The part of 7,8-dihydroneopterin aldolase that this binder covers is a mixed surface: an aromatic patch beside a basic spot, with a polar strand edge and an acidic loop close by. The enzyme works in folate biosynthesis. The binder is a 63-residue protein that lays two of its helices, the first and the third, against that surface.

Target sequence: MDKTFIRDLKVHAIIGVYDFERKHAQPLSFDIEMTSDLTKAGESDDLNYAINYAAVSQDVIDLTKSLKPQLIERLADAVAAMILEKYQPESVTIRISKPDAVAAASAVGVEITRSKNSQR
Starting binder sequence: QNAFRKDVEYLYDEAIRAAEEGEDFEPAFQEVIAALEEDPSEESPTELHFIRKLLERLRAERQ

This is the structural model for those sequences.
Amino acid sequence: MDKTFIRDLKVHAIIGVYDFERKHAQPLSFDIEMTSDLTKAGESDDLNYAINYAAVSQDVIDLTKSLKPQLIERLADAVAAMILEKYQPESVTIRISKPDAVAAASAVGVEITRSKNSQR
Amino acid sequence: QNAFRKDVEYLYDEAIRAAEEGEDFEPAFQEVIAALEEDPSEESPTELHFIRKLLERLRAERQ
Repeated sequence: MDKTFIRDLKVHAIIGVYDFERKHAQPLSFDIEMTSDLTKAGESDDLNYAINYAAVSQDVIDLTKSLKPQLIERLADAVAAMILEKYQPESVTIRISKPDAVAAASAVGVEITRSKNSQR
Repeated sequence: QNAFRKDVEYLYDEAIRAAEEGEDFEPAFQEVIAALEEDPSEESPTELHFIRKLLERLRAERQ
């Protein structure tokens, strides 16, 4: 299935459980893949059949800055739910990376995949 | 004990304020780092890493 993707979407946000994390934003990086059939968008050149990755990106930034979660797992879940609800891909894969969390690692993070209700 | 954590908290809040107001934040961050280097808490290495990375970012943004 075809993919619309966003790579290395940089967001500075409040995230984490430590007091110092709650008091100042830190960098996060999102990698997002949204699966859908891109045939109609490709054939028609009509943006109404494509996923608006610029709008997705802005919504991800806004949600991340407003949610101020403790866990990146919580953030990944919330972002996936928002994308599925608003943009209606067949599935979404979200990877969130914290580059500054662990001294010995260049980044740590989570990657999740969520799909539309499989019973449809 | 709480005195060390409160002293670190105050110094950190002042360093953040200085950076946000466009002041010379370097001395305030060096005070936070010095306080954490002397703090025996198990959290101090994690806090130090985060704060050093933050200072690095703030220096880069000043350019």

On the target, Y18 and F20 supplied the aromatic patch, K23 the positive charge, and E21, H24, Q26 and P27 the surroundings, while D100 and A103 belonged to the nearby loop. In the starting model, the binder's helix 1 reached K23 through E9 and D13, F20 and K23 through Y12, and H24 through I16. Its helix 3 placed F50 on F20, E21 and Q26, and R57 on P27 and D100, with E43, E47, H49, K53 and L54 adding smaller contacts.

Everything said here about structure or binding was computed by a structure prediction model; none of it was measured at the bench. Each step changed the running best, meaning the best design so far, and was compared with it.

## Step 1: E9D

E9 sat on the binder's helix 1, where it packed against the target's K23 and formed a salt bridge with it. The edit kept the negative charge but shortened the side chain.

It seemed from the prediction that E9D, placed in the starting design, was favorable to binding, and it was carried forward. Yet D9 only grazed K23, so the modelled contacts do not explain the gain.

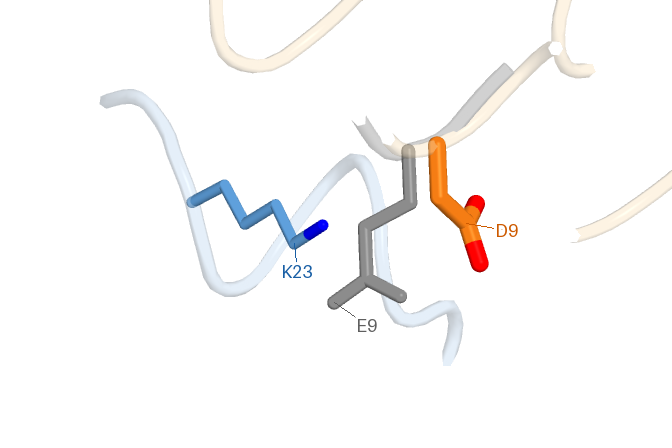
Close-up of E9D, with the old side chain in gray, the new one in orange and the target's K23 in blue. Only one of the repeated predictions is pictured each time, with dashes for its possible hydrogen bonds; only those that persist from model to model count as bonds in the text.

## Step 2: P45V

P45 lay on helix 3 of the binder and had no lasting contact with the target. The edit replaced it with valine, another apolar residue.

Relative to the running best, P45V was predicted to weaken the association with the target, and it was set aside. The model could not place the edited binder reliably, and since P45 had touched nothing on the target, the contacts offer no reason.

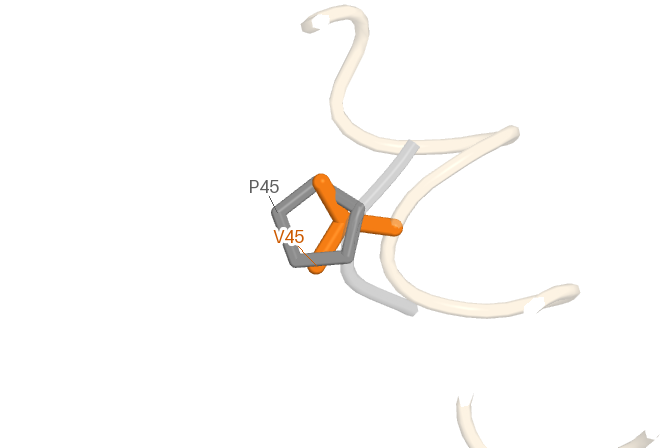
Close-up of P45V, with no target residue near enough to be drawn.

## Step 3: F50L

F50, on helix 3, packed against F20, E21 and Q26 of the target. The edit kept an apolar side chain but gave up the aromatic ring.

If F50L were engineered into this binder, the model predicted, the target would find it a much looser partner. The running best stayed as it was. No dependable placement emerged for L50, so its contacts cannot be read. Leucine is smaller and not aromatic, and it probably covered F20 less well.

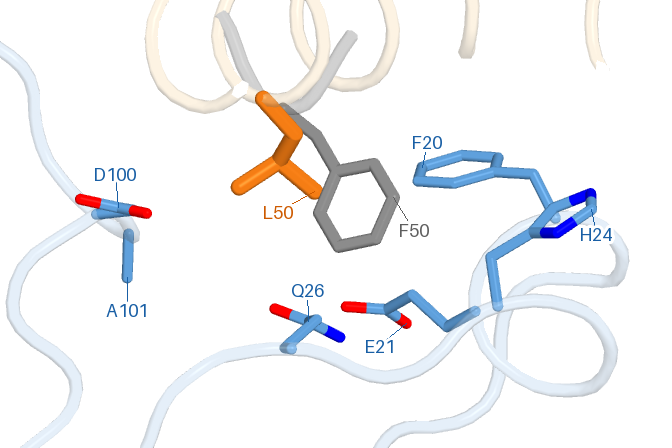
Close-up of F50L, with the target's F20, E21, H24, Q26, D100 and A101.

## Step 4: D13Y and E47Q

Two edits came together. D13, on helix 1, held a salt bridge with the target's K23; tyrosine replaced it. E47, on helix 3, packed on F20; glutamine replaced it. Each edit removed a negative charge from the binder.

It seemed from the prediction that D13Y with E47Q, placed in the running best, was unfavorable to binding, and the pair was dropped. The pose was too uncertain to show what the new residues touched. Losing the charge opposite K23 may have contributed, but the pair was not separated.

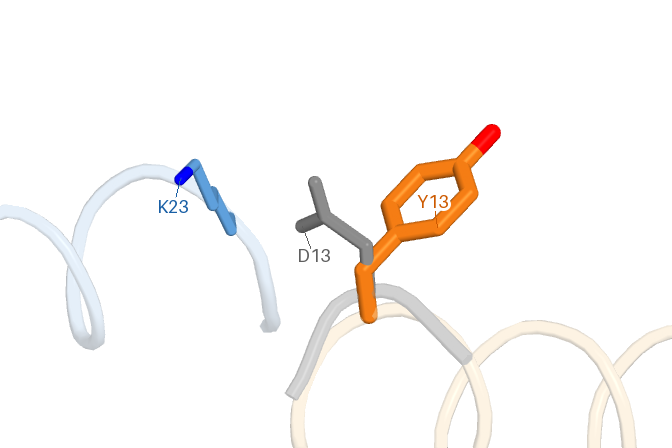
Close-up of D13Y, with the target's K23.

## Step 5: E47I and L54S

Both edits fell on helix 3. E47 packed on the target's F20 and became isoleucine, trading charge for an apolar side chain. L54 packed on H24 and became serine, which is smaller and polar.

Relative to the running best, E47I with L54S was predicted to weaken the association with the target by a wide margin, so neither was kept. The model again gave no trustworthy placement. Serine offers much less apolar surface than leucine, a possible part of the loss, though the effects of the two edits cannot be told apart.

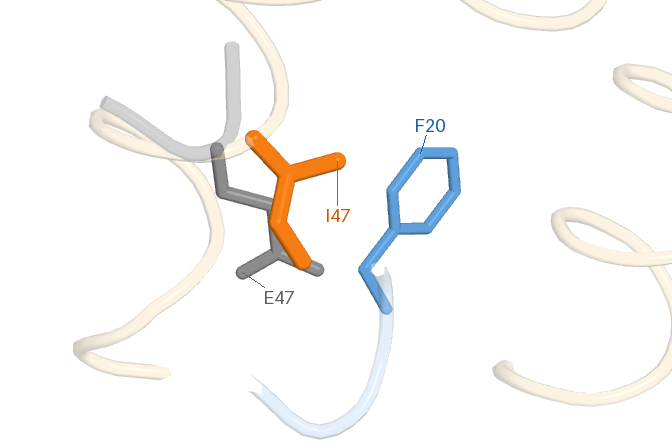
Close-up of E47I, with the target's F20.

## Step 6: Y12L

Y12, on helix 1, packed on the target's F20 and K23, and its side chain also hydrogen-bonded to the backbone of F20. Leucine could still pack but could not make that hydrogen bond.

If Y12L were engineered into this binder, the model predicted, the target would find it a nearly unchanged partner. The running best therefore kept Y12. L12 still packed on F20 and K23, and the binder's I16 now reached K23 as well. The retained apolar packing may have offset the lost hydrogen bond.

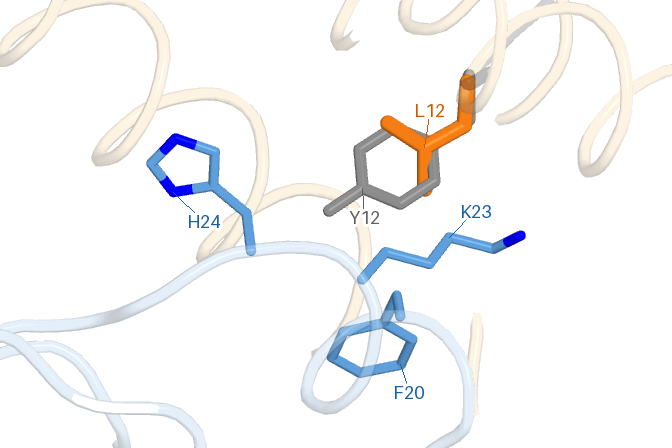
Close-up of Y12L, with the target's F20, K23 and H24.

## Step 7: D9S and Y12L

Y12L returned, this time joined by D9S. In the running best, D9 only brushed the target's K23, while Y12 packed on F20 and K23 and hydrogen-bonded to the backbone of F20. Serine at position 9 would be small, polar and uncharged.

It seemed from the prediction that D9S with Y12L, placed in the running best, was favorable to binding, and both were carried forward. S9 hydrogen-bonded to D19 and K23 of the target, L12 kept its packing, and I16 again reached K23. Because Y12L alone had changed little, the new hydrogen bonds of S9 are a likely source of the gain, though D9S was never tried by itself.

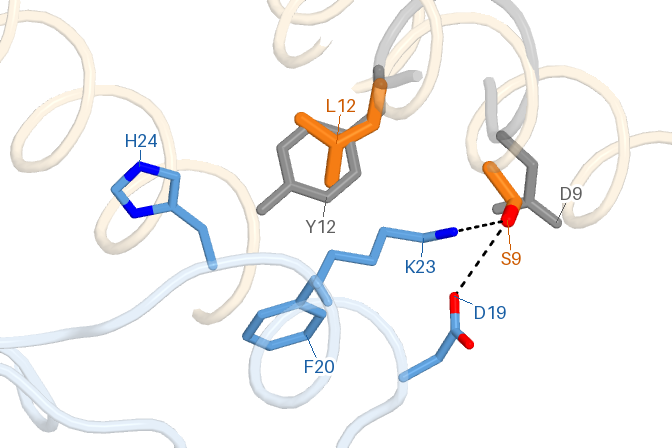
Close-up of Y12L and D9S, with the target's D19, F20, K23 and H24.

## Step 8: S9H and H49Y

S9 held its hydrogen bonds to the target's D19 and K23 from helix 1. H49, on helix 3, packed on D100 and A103 of the target's loop. The edits put a larger side chain at each position.

Relative to the running best, S9H with H49Y was predicted to weaken the association with the target severely, and S9 and H49 stayed. With no reliable placement, the new contacts are unknown. Crowding is one possible reason, but nothing shows which position was responsible.

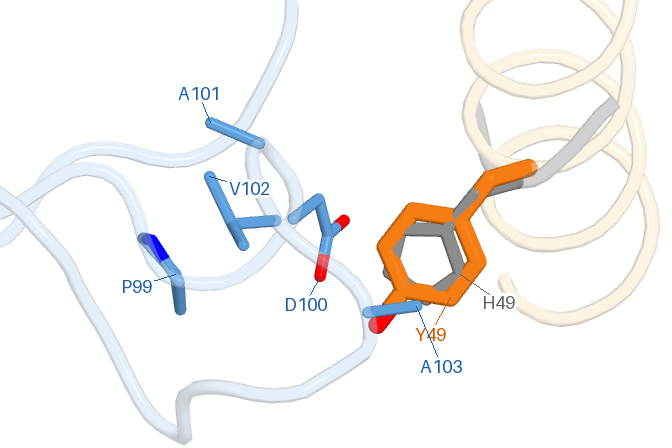
Close-up of H49Y, with the target's P99, D100, A101, V102 and A103.

## Step 9: F50Y and R57K

F50 packed on the target's F20, E21 and Q26. R57, also on helix 3, packed on P27, formed a salt bridge with D100 and hydrogen-bonded to the backbone of A25. Tyrosine kept the ring at position 50 but added a hydroxyl; lysine kept the positive charge at position 57.

If F50Y and R57K were engineered into this binder, the model predicted, the target would find it a far looser partner. Both edits were discarded. The predicted placement was too unsure to interpret. Lysine has fewer groups for hydrogen bonding than arginine, which may have mattered, but F50Y could equally have caused the loss.

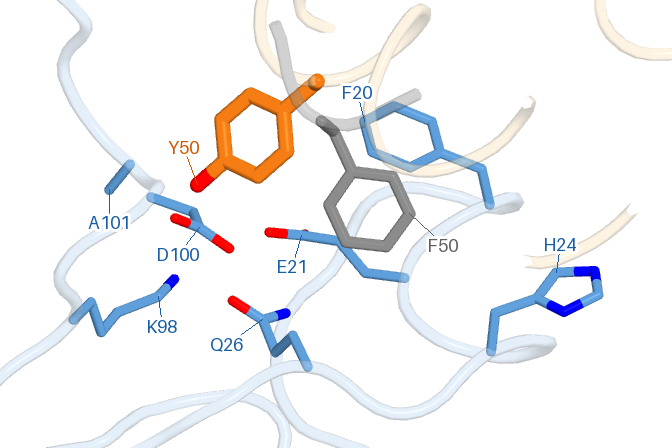
Close-up of F50Y, with the target's F20, E21, H24, Q26, K98, D100 and A101.

## Step 10: E47Q and F50L

These edits revisited two positions on helix 3. E47 packed on the target's F20, and F50 packed on F20, E21 and Q26. Glutamine removed a charge, and leucine removed a ring.

It seemed from the prediction that E47Q with F50L, placed in the running best, was highly unfavorable to binding, and the running best did not change. Once more the binder had no settled position. The loss of the ring is a reasonable suspect, since F50L alone had done badly in step 3; the share of E47Q remains unknown.

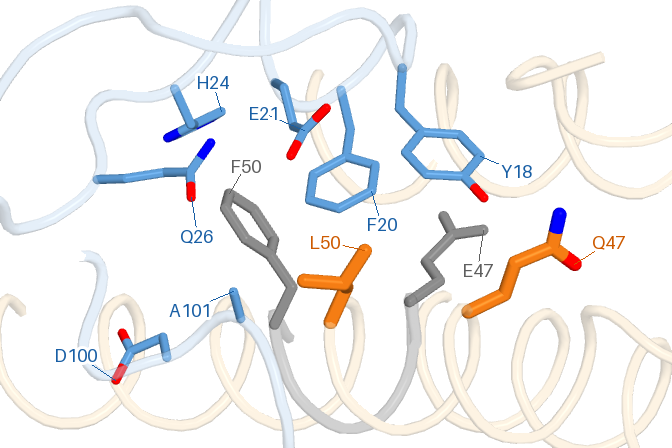
Close-up of F50L and E47Q, with the target's Y18, F20, E21, H24, Q26, D100 and A101.

## Step 11: D7R and T46L

D7, on helix 1, had no lasting contact with the target, and arginine reversed its charge. T46, on helix 3, packed on Y18 and F20, and leucine made it fully apolar.

Relative to the running best, D7R with T46L was predicted to strengthen the association with the target, and both edits were carried forward. R7 still touched nothing steadily, while L46 packed on Y18 but no longer on F20. An apolar side chain beside aromatic Y18 may have helped, but the effect of D7R was not isolated.

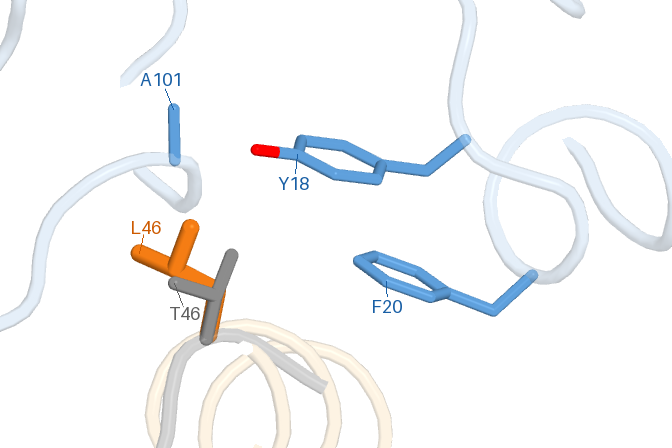
Close-up of T46L, with the target's Y18, F20 and A101.

## Step 12: F50L

The edit from step 3 was repeated in the updated running best, where F50 still packed on the target's F20, E21 and Q26.

If F50L were engineered into this binder, the model predicted, the target would find it a much looser partner. F50 was retained. L50 had no placement worth reading. The likely reason is the same as before: a smaller side chain without an aromatic ring.

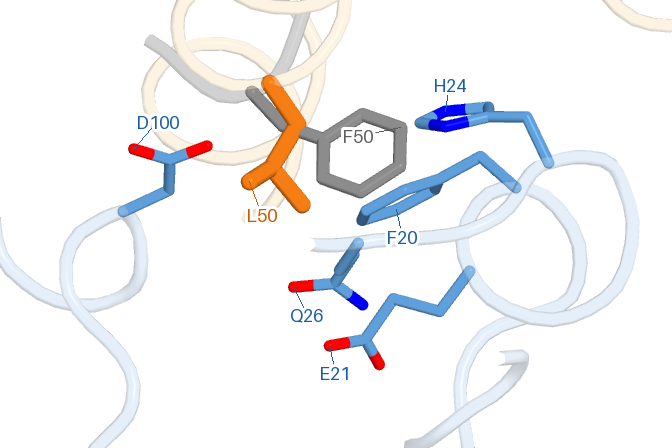
Close-up of F50L in the updated binder, with the target's F20, E21, H24, Q26 and D100.

## Step 13: P45V

This edit, too, had been tried before, in step 2. P45 still had no lasting contact with the target, but the binder around it now carried R7, S9, L12 and L46.

It seemed from the prediction that P45V, placed in the running best, was strongly favorable to binding, and it was carried forward. V45 touched the target no more than P45 had, so direct contacts do not explain the gain. The reversal from step 2 suggests that the effect depended on the rest of the binder, but not which earlier edit made the difference.

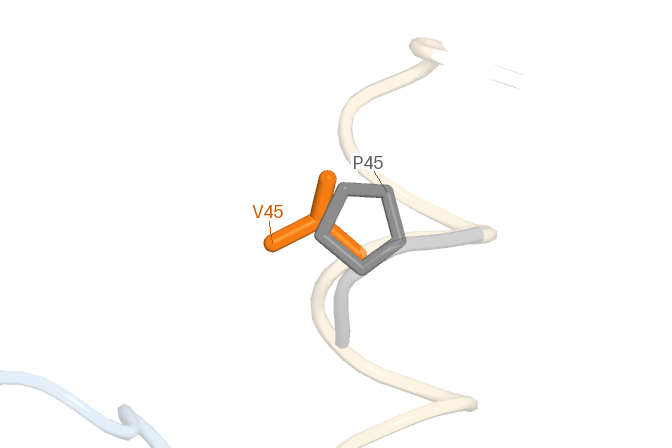
Close-up of P45V in the updated binder, with no target residue near enough to be drawn.

## Step 14: Y10R and E38A

Y10 on helix 1 and E38 on helix 2 both lacked lasting contacts with the target. Arginine brought a positive charge to position 10, and alanine removed a negative one from position 38.

Relative to the running best, Y10R with E38A was predicted to leave the association with the target about the same, and neither was adopted. R10 and A38 also made no steady contact, which fits the small effect.

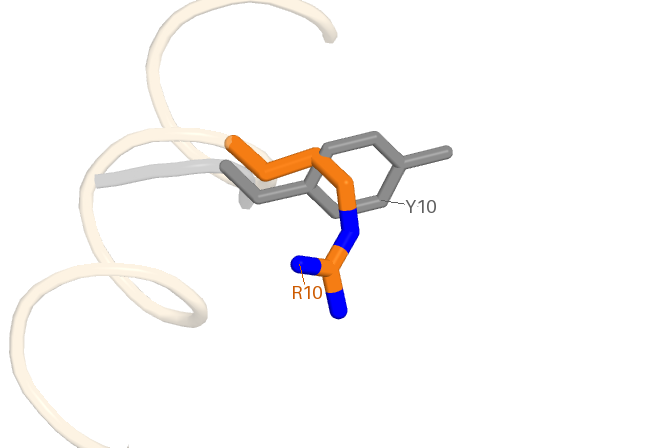
Close-up of Y10R, with no target residue near enough to be drawn.

## Step 15: E47L and L54F

E47 packed on the target's F20, and L54 packed on H24. Leucine made position 47 apolar, and phenylalanine made position 54 larger and aromatic.

If E47L and L54F were engineered into this binder, the model predicted, the target would find it a far looser partner. The running best kept E47 and L54. The new side chains could not be located with any assurance. Phenylalanine may have been too large beside H24, but the loss cannot be divided between the edits.

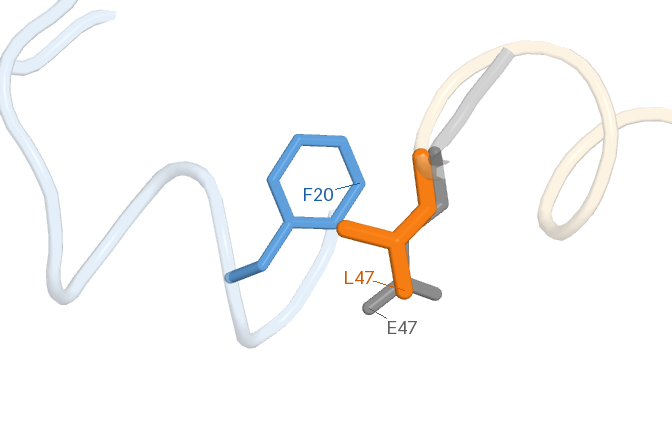
Close-up of E47L, with the target's F20.

## Step 16: D39E

D39 sat in a loop of the binder, without a lasting contact with the target. Glutamate kept its charge and lengthened the side chain slightly.

It seemed from the prediction that D39E, placed in the running best, was nearly inconsequential for binding, and D39 stayed. E39 made no steady contact either, as might be expected from a like-for-like charge away from the interface.

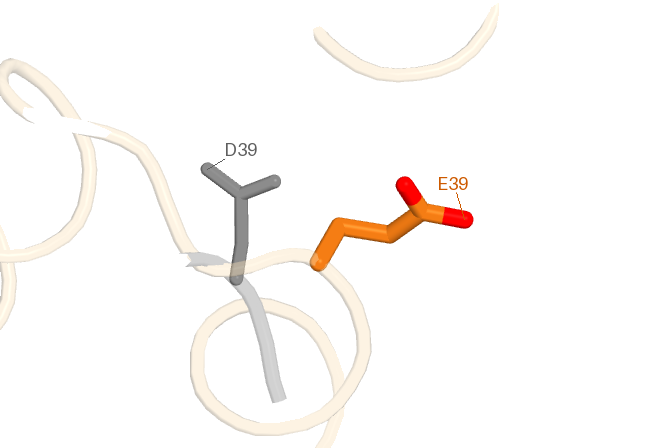
Close-up of D39E, with no target residue near enough to be drawn.

## Step 17: I51A

I51 was on helix 3 but had no lasting contact with the target. Alanine kept the position apolar while removing most of the side chain.

Relative to the running best, I51A was predicted to weaken the association with the target drastically, and I51 was kept. A51 made no steady contact, but losses appeared on helix 1: L12 no longer packed on F20 and K23, nor I16 on K23. I51 may therefore support the binder from within, helping helix 1 meet the target.

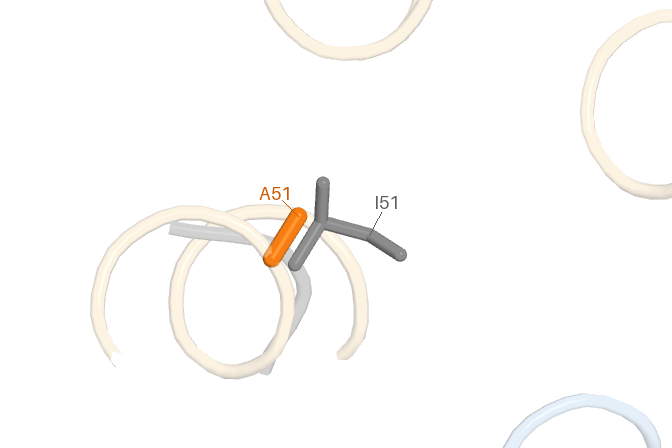
Close-up of I51A, with no target residue near enough to be drawn.

## Step 18: K6R

K6, on helix 1, made no lasting contact with the target. Arginine preserved its positive charge.

If K6R were engineered into this binder, the model predicted, the target would find it much the same partner. K6 remained. R6 also lacked a steady contact, so a small effect is unsurprising.

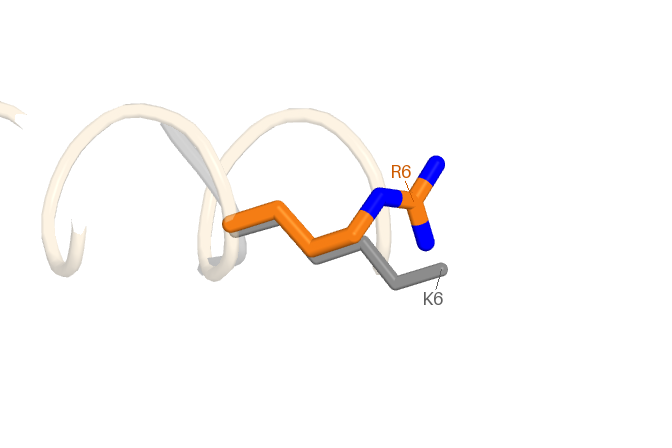
Close-up of K6R, with no target residue near enough to be drawn.

## What this target wants from a binder

The design carried forward from step 13 finished as the best, predicted to bind far better than the starting binder. It differed from the start by D7R, E9S, Y12L, P45V and T46L.

Final binder sequence: QNAFRKRVSYLLDEAIRAAEEGEDFEPAFQEVIAALEEDPSEESVLELHFIRKLLERLRAERQ

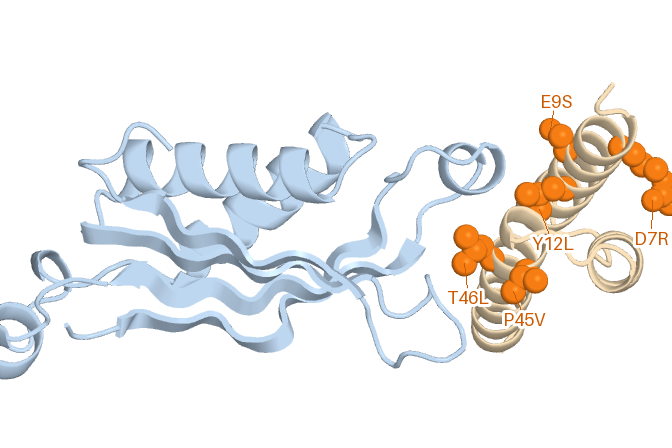
The whole final complex, with the target in pale blue, the binder in pale orange and the side chains that differ from the start shown as orange spheres.

The predictions favor a large aromatic side chain at binder position 50, against the target's F20, E21, H24 and Q26. Leucine there did badly alone in two backgrounds. Tyrosine is less certain, because it was tried only alongside R57K.

Around the target's K23, they favor a small polar residue at position 9, where serine could also reach D19, and an apolar one at position 12, where leucine served about as well as tyrosine. Keeping D13 for its salt bridge with K23 is sensible, though its only replacement came with another edit. Leucine at position 46, beside Y18, belonged to a favorable pair.

E47, H49, L54 and R57 are best left alone for now. Every design that changed them was predicted to be worse, but always with a second edit, so their separate importance is unproven. R57 has the clearest role in the model, with a salt bridge to D100 and a hydrogen bond to the backbone of A25.

Finally, the predictions warn against judging a residue only by what it touches. I51 met nothing on the target, yet trimming it was costly. P45V also met nothing, and its predicted effect reversed as the binder around it changed. An edit that fails in one background may deserve another trial in a later one.